# Side-chain swaps in a nanobody against a cyclic nucleotide-binding domain-containing protein

The target is a cyclic nucleotide-binding domain-containing protein from Roseobacteraceae, possibly just one domain of it.

Target sequence: MPNDSFKDFATSLYSPAERIEEIIPDDLTDLAHVTRALNVSVAGTVRVITAGGDESDVFIAAGVPFPLRVTRVLATGTSATGIRGLY

Starting nanobody, numbered sequentially: QVQLQESGGGLVQAGGSLRLSCAASAAIVSLYYMGWYRQAPGKERAAAAAANNDGNANAADSVKGRFTISRDNAKNTVYLQMNSLKPEDTAVYYCAARDFGSTRLDYWGQGTQVTVSS

All structures and outcomes here are computed predictions, not measurements.

## Y33R + R98S

Y33R + R98S yields a binder predicted to grip far less firmly than the starting design, which remains the running best. In the binder's CDR1, Tyr33 rests against target Asp26 and Ala75 and hydrogen-bonds to the Asp27 backbone, while Arg98 in CDR3 bonds to the backbone of target Thr78. The variant cannot be placed reliably, and either loss could be responsible.

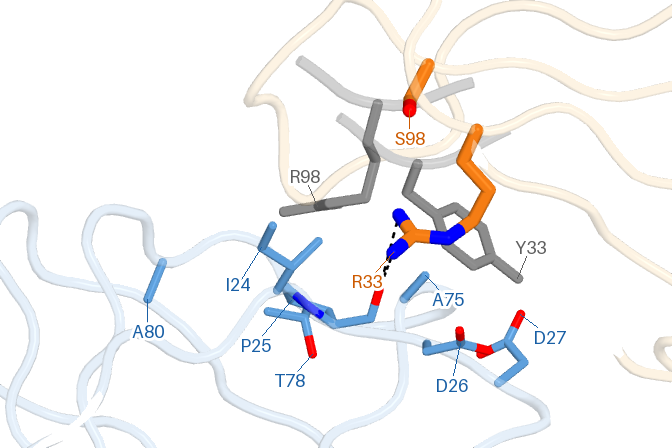
Y33R + R98S near target Asp26, Asp27, Ala75 and Thr78, with old side chains gray, new ones orange and target residues blue. Throughout, dashed lines are the polar contacts of just the one model drawn; the text counts only contacts that most of the models share.

## A50G + F100Y

This variant is expected to bind far more weakly than the running best. Ala50 in CDR2 only grazes target Asp26 and Leu28, as Phe100 in CDR3 does Glu22, yet no dependable pose emerges. Such light contacts explain little, though glycine might loosen the binder's backbone.

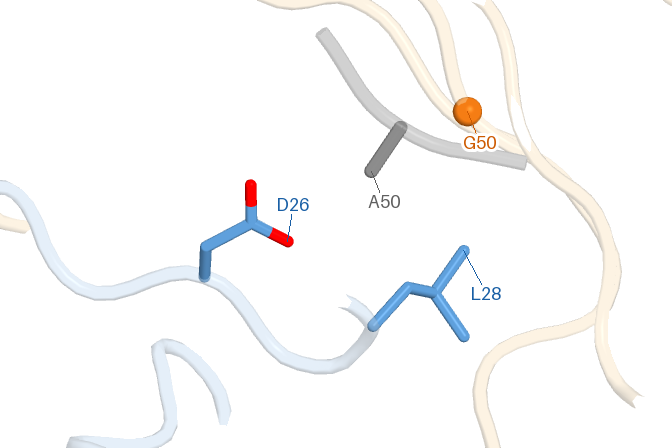
A50G beside target Asp26 and Leu28.

## N58Y + T103V

These swaps make predicted binding much weaker. Asn58 in CDR2 lies against target Leu28 and bonds to its backbone, while Thr103 in CDR3 brushes target Ser79 and Thr81. The variant's placement is uncertain, but tyrosine may be too large for the asparagine's spot.

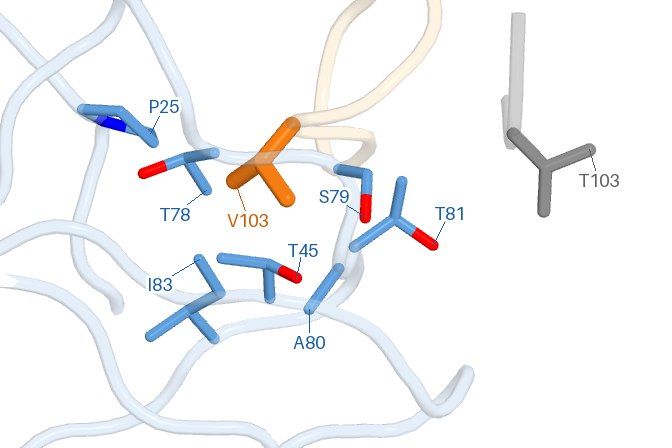
T103V laid onto the earlier pose, near target Ser79 and Thr81.

## D54N + F100Y

D54N + F100Y gives a binder expected to hold more firmly than the running best, and both swaps carry forward. In CDR2, Asn54 sits against target Ile24 as the aspartate did. Tyr100 has no consistent contact, and binder Tyr32 loses touch with target Pro25, so the contacts don't explain the gain. Removing a charge beside a hydrophobic residue in an acidic stretch may help.

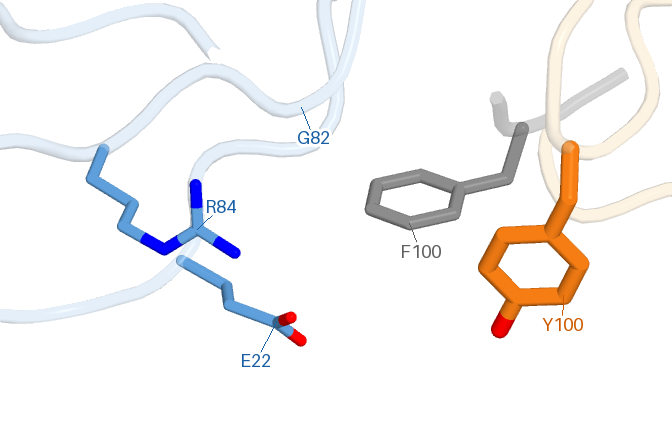
F100Y with target Glu22, Gly82 and Arg84.

## Y32L + N58L

This variant is predicted to show far weaker binding than the running best. Tyr32 in CDR1 leans on target Ile24, and Asn58 now meets target Leu28 while hydrogen-bonding to Thr29. A leucine side chain cannot make that bond, which may be partly why no convincing complex results.

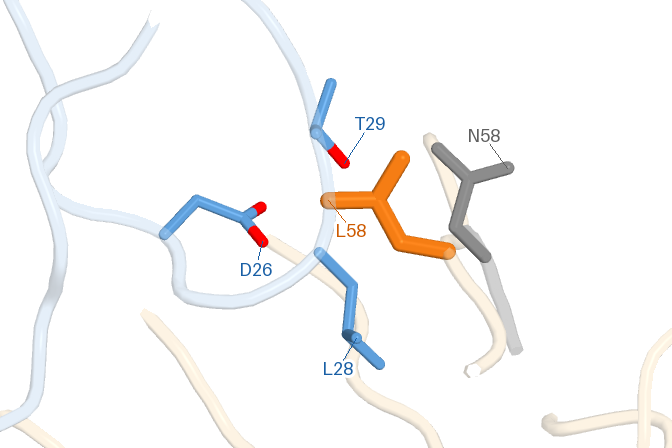
N58L superimposed on the earlier pose, with target Asp26, Leu28 and Thr29.

## Y33F + R98G

Y33F + R98G weakens modelled binding greatly, leaving no reliable pose. Phenylalanine keeps the ring but lacks the hydroxyl that probably bonds to target Asp27. Glycine removes an arginine that now reaches the target backbone at Ala75, Thr78 and Ala80. The two costs cannot be separated.

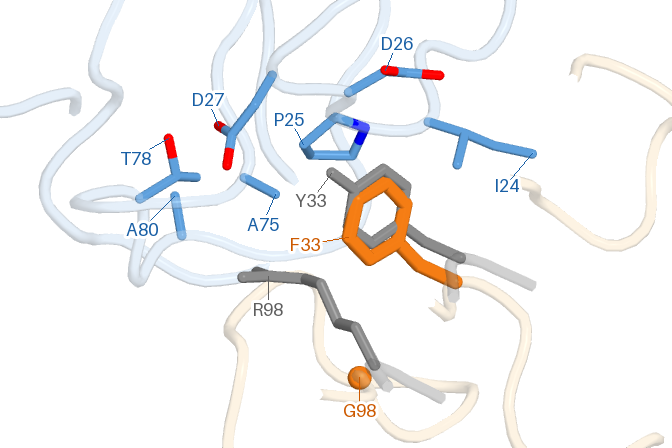
Y33F + R98G with target Asp27, Ala75, Thr78 and Ala80.

## Y33N + A50P

The resulting binder has a far looser predicted grip than the running best, and its position is unresolved. Asparagine probably cannot cover target Asp26 and Ala75 as the Tyr33 ring does, and proline in place of the lightly engaged Ala50 may distort the base of CDR2.

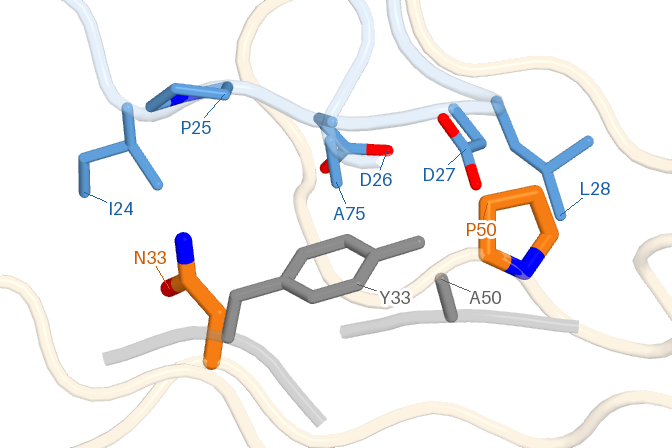
Y33N + A50P laid onto the earlier pose, near target Asp26, Leu28 and Ala75.

## N52R + T103Y

This variant is predicted to bind more weakly than the running best. In CDR2, Arg52 keeps the contact with target Ile24 and replaces the asparagine's hydrogen bond to Asp26 with a salt bridge. Binder Asn58 also regains its bond to the target Leu28 backbone. Tyr103, however, gives up the threonine's fit against target Ser79 and only skims Thr81. That loss, or the cost of accommodating arginine, may outweigh the new bonds.

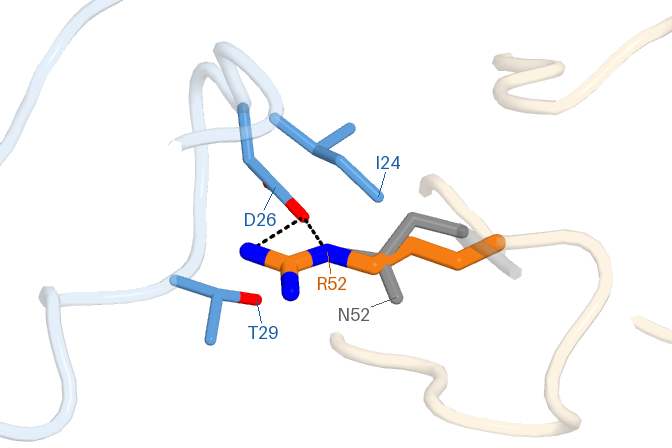
N52R with target Ile24, Asp26 and Thr29.

## N53Q + D99E

N53Q + D99E makes predicted binding stronger, and this becomes the running best. Each swap adds one methylene and keeps the functional group. Gln53 in CDR2 just brushes target Ile24, as before, and position 99 in CDR3 still has no stable partner. The contacts offer no explanation.

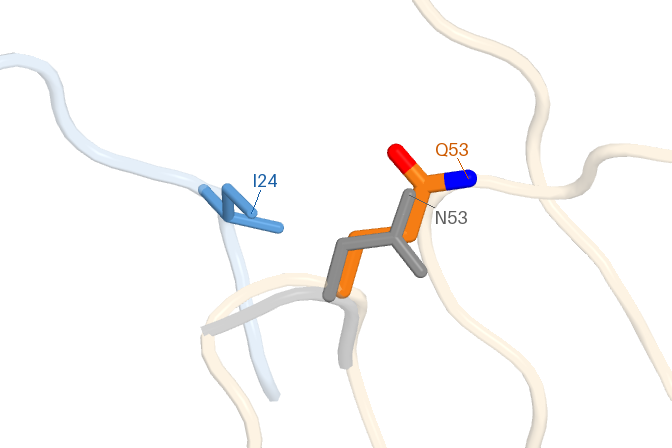
N53Q beside target Ile24.

## I28N + R104D

I28N + R104D yields a binder computed to grip more firmly than the running best, and both swaps are kept. Position 28 in CDR1 has no lasting target contact either way, and position 104 in CDR3 still only grazes target Thr78.

The changes appear elsewhere. Binder Asn52, Arg98 and Tyr100 settle against target Asp26, Ala75 and Glu22 respectively, while binder Tyr32, Asn52 and Asn54 ease off target Ile24. This suggests an indirect benefit from a small reseating of the loops.

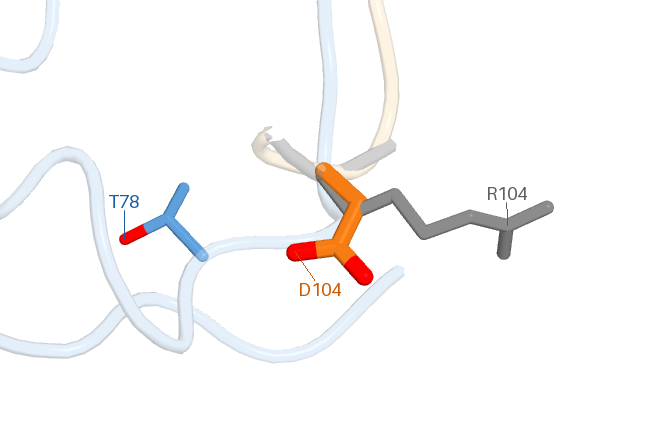
R104D beside target Thr78.

## Y100R + L105N

This variant is expected to bind far more weakly than the running best, with no trustworthy pose. By now Tyr100 lies against target Glu22 and Ile24 and hydrogen-bonds to Glu22, while Leu105 in CDR3 rests on target Thr76. Arginine could in principle pair with the glutamate, but losing both aromatic and aliphatic packing may matter more.

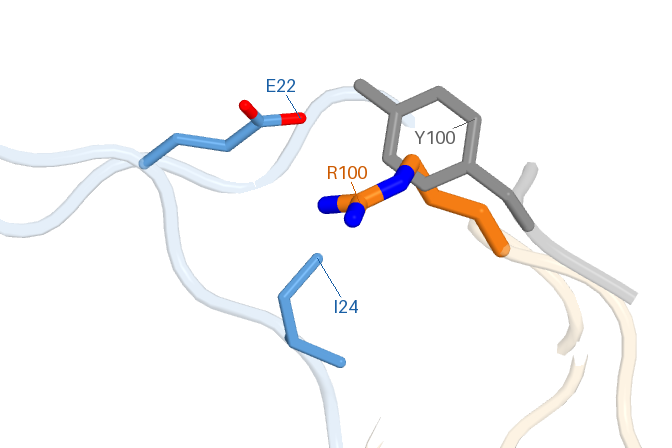
Y100R overlaid on the earlier pose, with target Glu22 and Ile24.

## Y33W + Y100R

These swaps make computed binding much weaker, and the complex is poorly defined. Tryptophan is aromatic, but its larger ring probably cannot reproduce the bond from Tyr33 to target Asp27. The Tyr100 ring is again missing from target Glu22 and Ile24, so tryptophan cannot be judged alone.

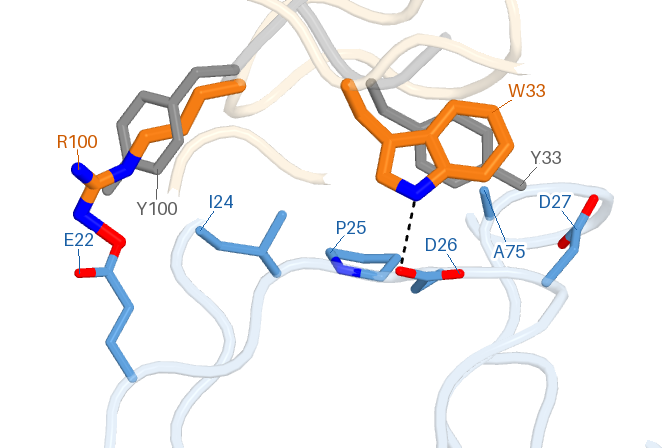
Y33W + Y100R with target Glu22, Ile24, Asp26, Asp27 and Ala75.

## Y33V + N52H

Y33V + N52H produces a binder predicted to hold far less firmly than the running best, with no settled placement. Both original residues lie against target Asp26, and Asn52 hydrogen-bonds to it. A short valine and a bulkier histidine may undo that shared fit.

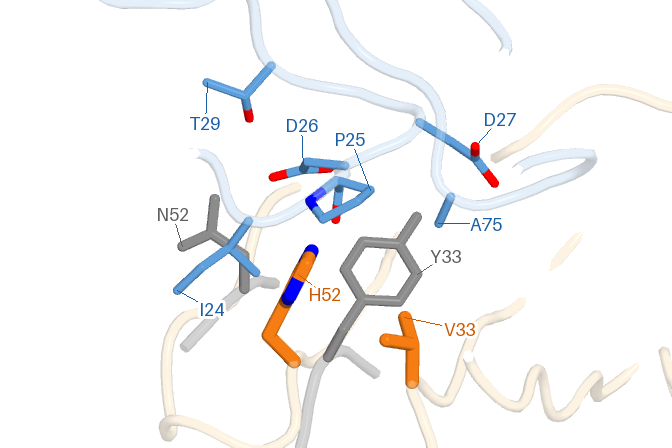
Y33V + N52H around target Asp26, Asp27 and Ala75.

## Q53V + T103N

This variant is predicted to show weaker binding than the running best. Val53 makes fuller contact with target Ile24, binder Asn54 returns to it, and Asn52 gains a bond to the target Pro25 backbone. Asn103, though, only skims target Ser79 and Thr81. As in the T103Y step, loosening the threonine's fit on Ser79 may cost more than CDR2 gains.

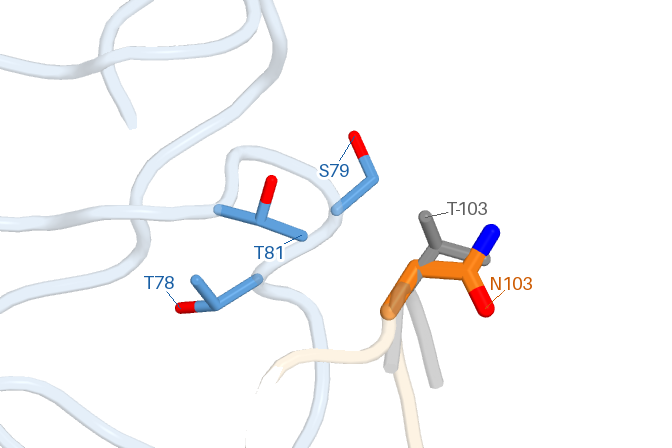
T103N with target Thr78, Ser79 and Thr81.

## Q53W + Y100N

Q53W + Y100N weakens predicted binding. Trp53 presses against target Ile24, but Asn100 keeps none of the tyrosine's contacts with target Glu22 and Ile24, and binder Asn52 loses its packing against target Asp26. Hydrophobic contact from position 53 again seems unable to offset losses elsewhere.

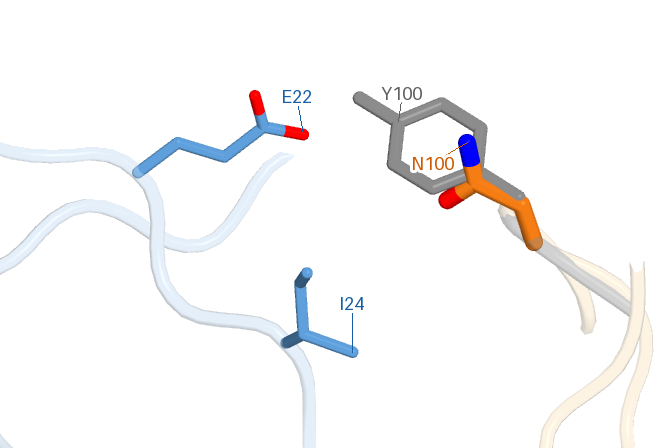
Y100N with target Glu22 and Ile24.

## N52D + N58Y

This pair yields a far weaker modelled grip than the running best, in a different pose. Asp52 leaves target Asp26 and just reaches Thr76, while Tyr58 lies on target Ala75 instead of Leu28 and Thr29. Repulsion between the two aspartates and added bulk at 58 are both plausible causes.

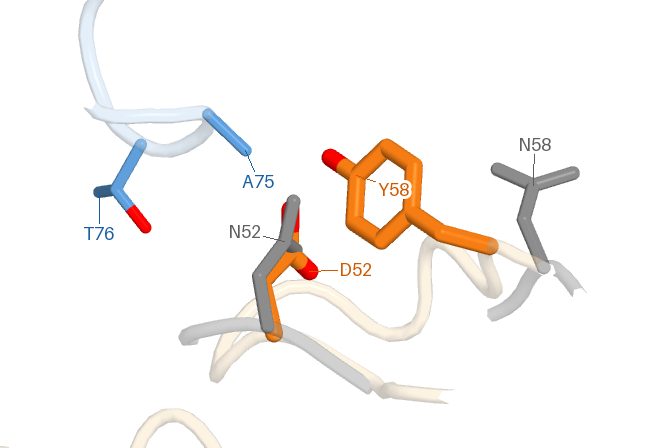
N52D + N58Y near target Ala75 and Thr76, with the old binder laid onto the new pose.

## N56H + N58L

This variant is expected to bind far more weakly than the running best, and it cannot be positioned with confidence. Both CDR2 asparagines engage target Thr29, Asn56 by packing and Asn58 by a hydrogen bond. Small amides probably suit this polar spot better than a ring and a hydrocarbon.

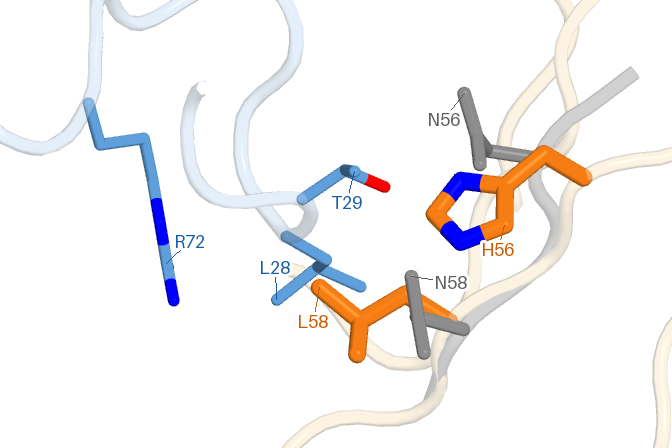
N56H + N58L laid onto the earlier pose, with target Leu28, Thr29 and Arg72.

## N56T + R98M

N56T + R98M makes predicted binding far weaker, with no clear pose. Arg98 lies along target Pro25 and Ala75 and bonds to the backbone of Ala75 and Thr78. Methionine offers length but cannot donate those bonds, and branched Thr56 may also fit target Thr29 less well.

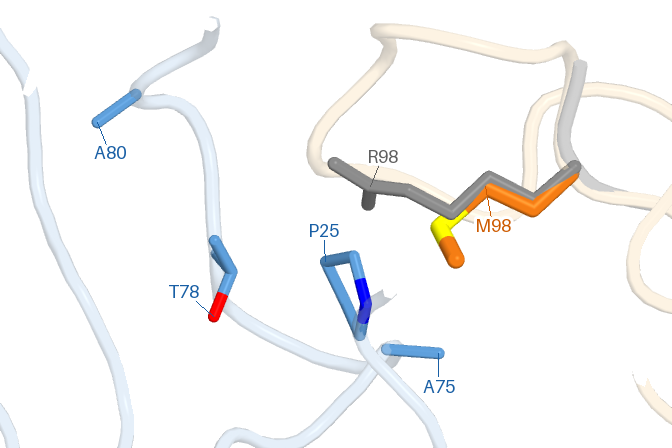
R98M superimposed on the earlier pose, with target Pro25, Ala75, Thr78 and Ala80.

## The final design: I28N + N53Q + D54N + D99E + F100Y + R104D

The best design overall is predicted to bind far more strongly than the start, with moderate confidence in its interface.

Final sequence: QVQLQESGGGLVQAGGSLRLSCAASAANVSLYYMGWYRQAPGKERAAAAAANQNGNANAADSVKGRFTISRDNAKNTVYLQMNSLKPEDTAVYYCAAREYGSTDLDYWGQGTQVTVSS

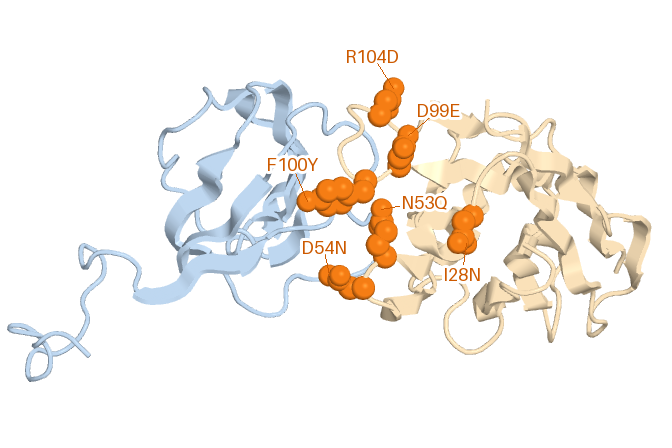
The final complex, with the target pale blue, the binder pale orange and side chains that differ from the start as orange spheres.

## What this target wants from a binder

The predictions favor a binder that combines packing with hydrogen bonds across two target stretches, Glu22 to Thr29 and Ala75 to Ser79. Every step paired two swaps, so preferences at single positions are inferences.

On the binder, the core appears to be Tyr33, whose ring spans both stretches, and Arg98, a long hydrogen-bond donor to the target backbone. Small neutral amides are favored at 52, 56 and 58, facing target Asp26, Leu28 and Thr29. CDR3 does best with tyrosine at 100 against target Glu22 and Ile24, compact threonine at 103 against Ser79, and leucine at 105 against Thr76. Framework Tyr37 and Ala47, never varied, meet target Asp27 and Leu28.

The predictions argue against replacing Tyr33 or Arg98, putting charge at 52, or adding bulk at 58 or 103. A new salt bridge or extra packing on target Ile24 does not ensure a gain. The predicted improvements come from swaps at lightly engaged or noncontacting positions that leave the core residues in place.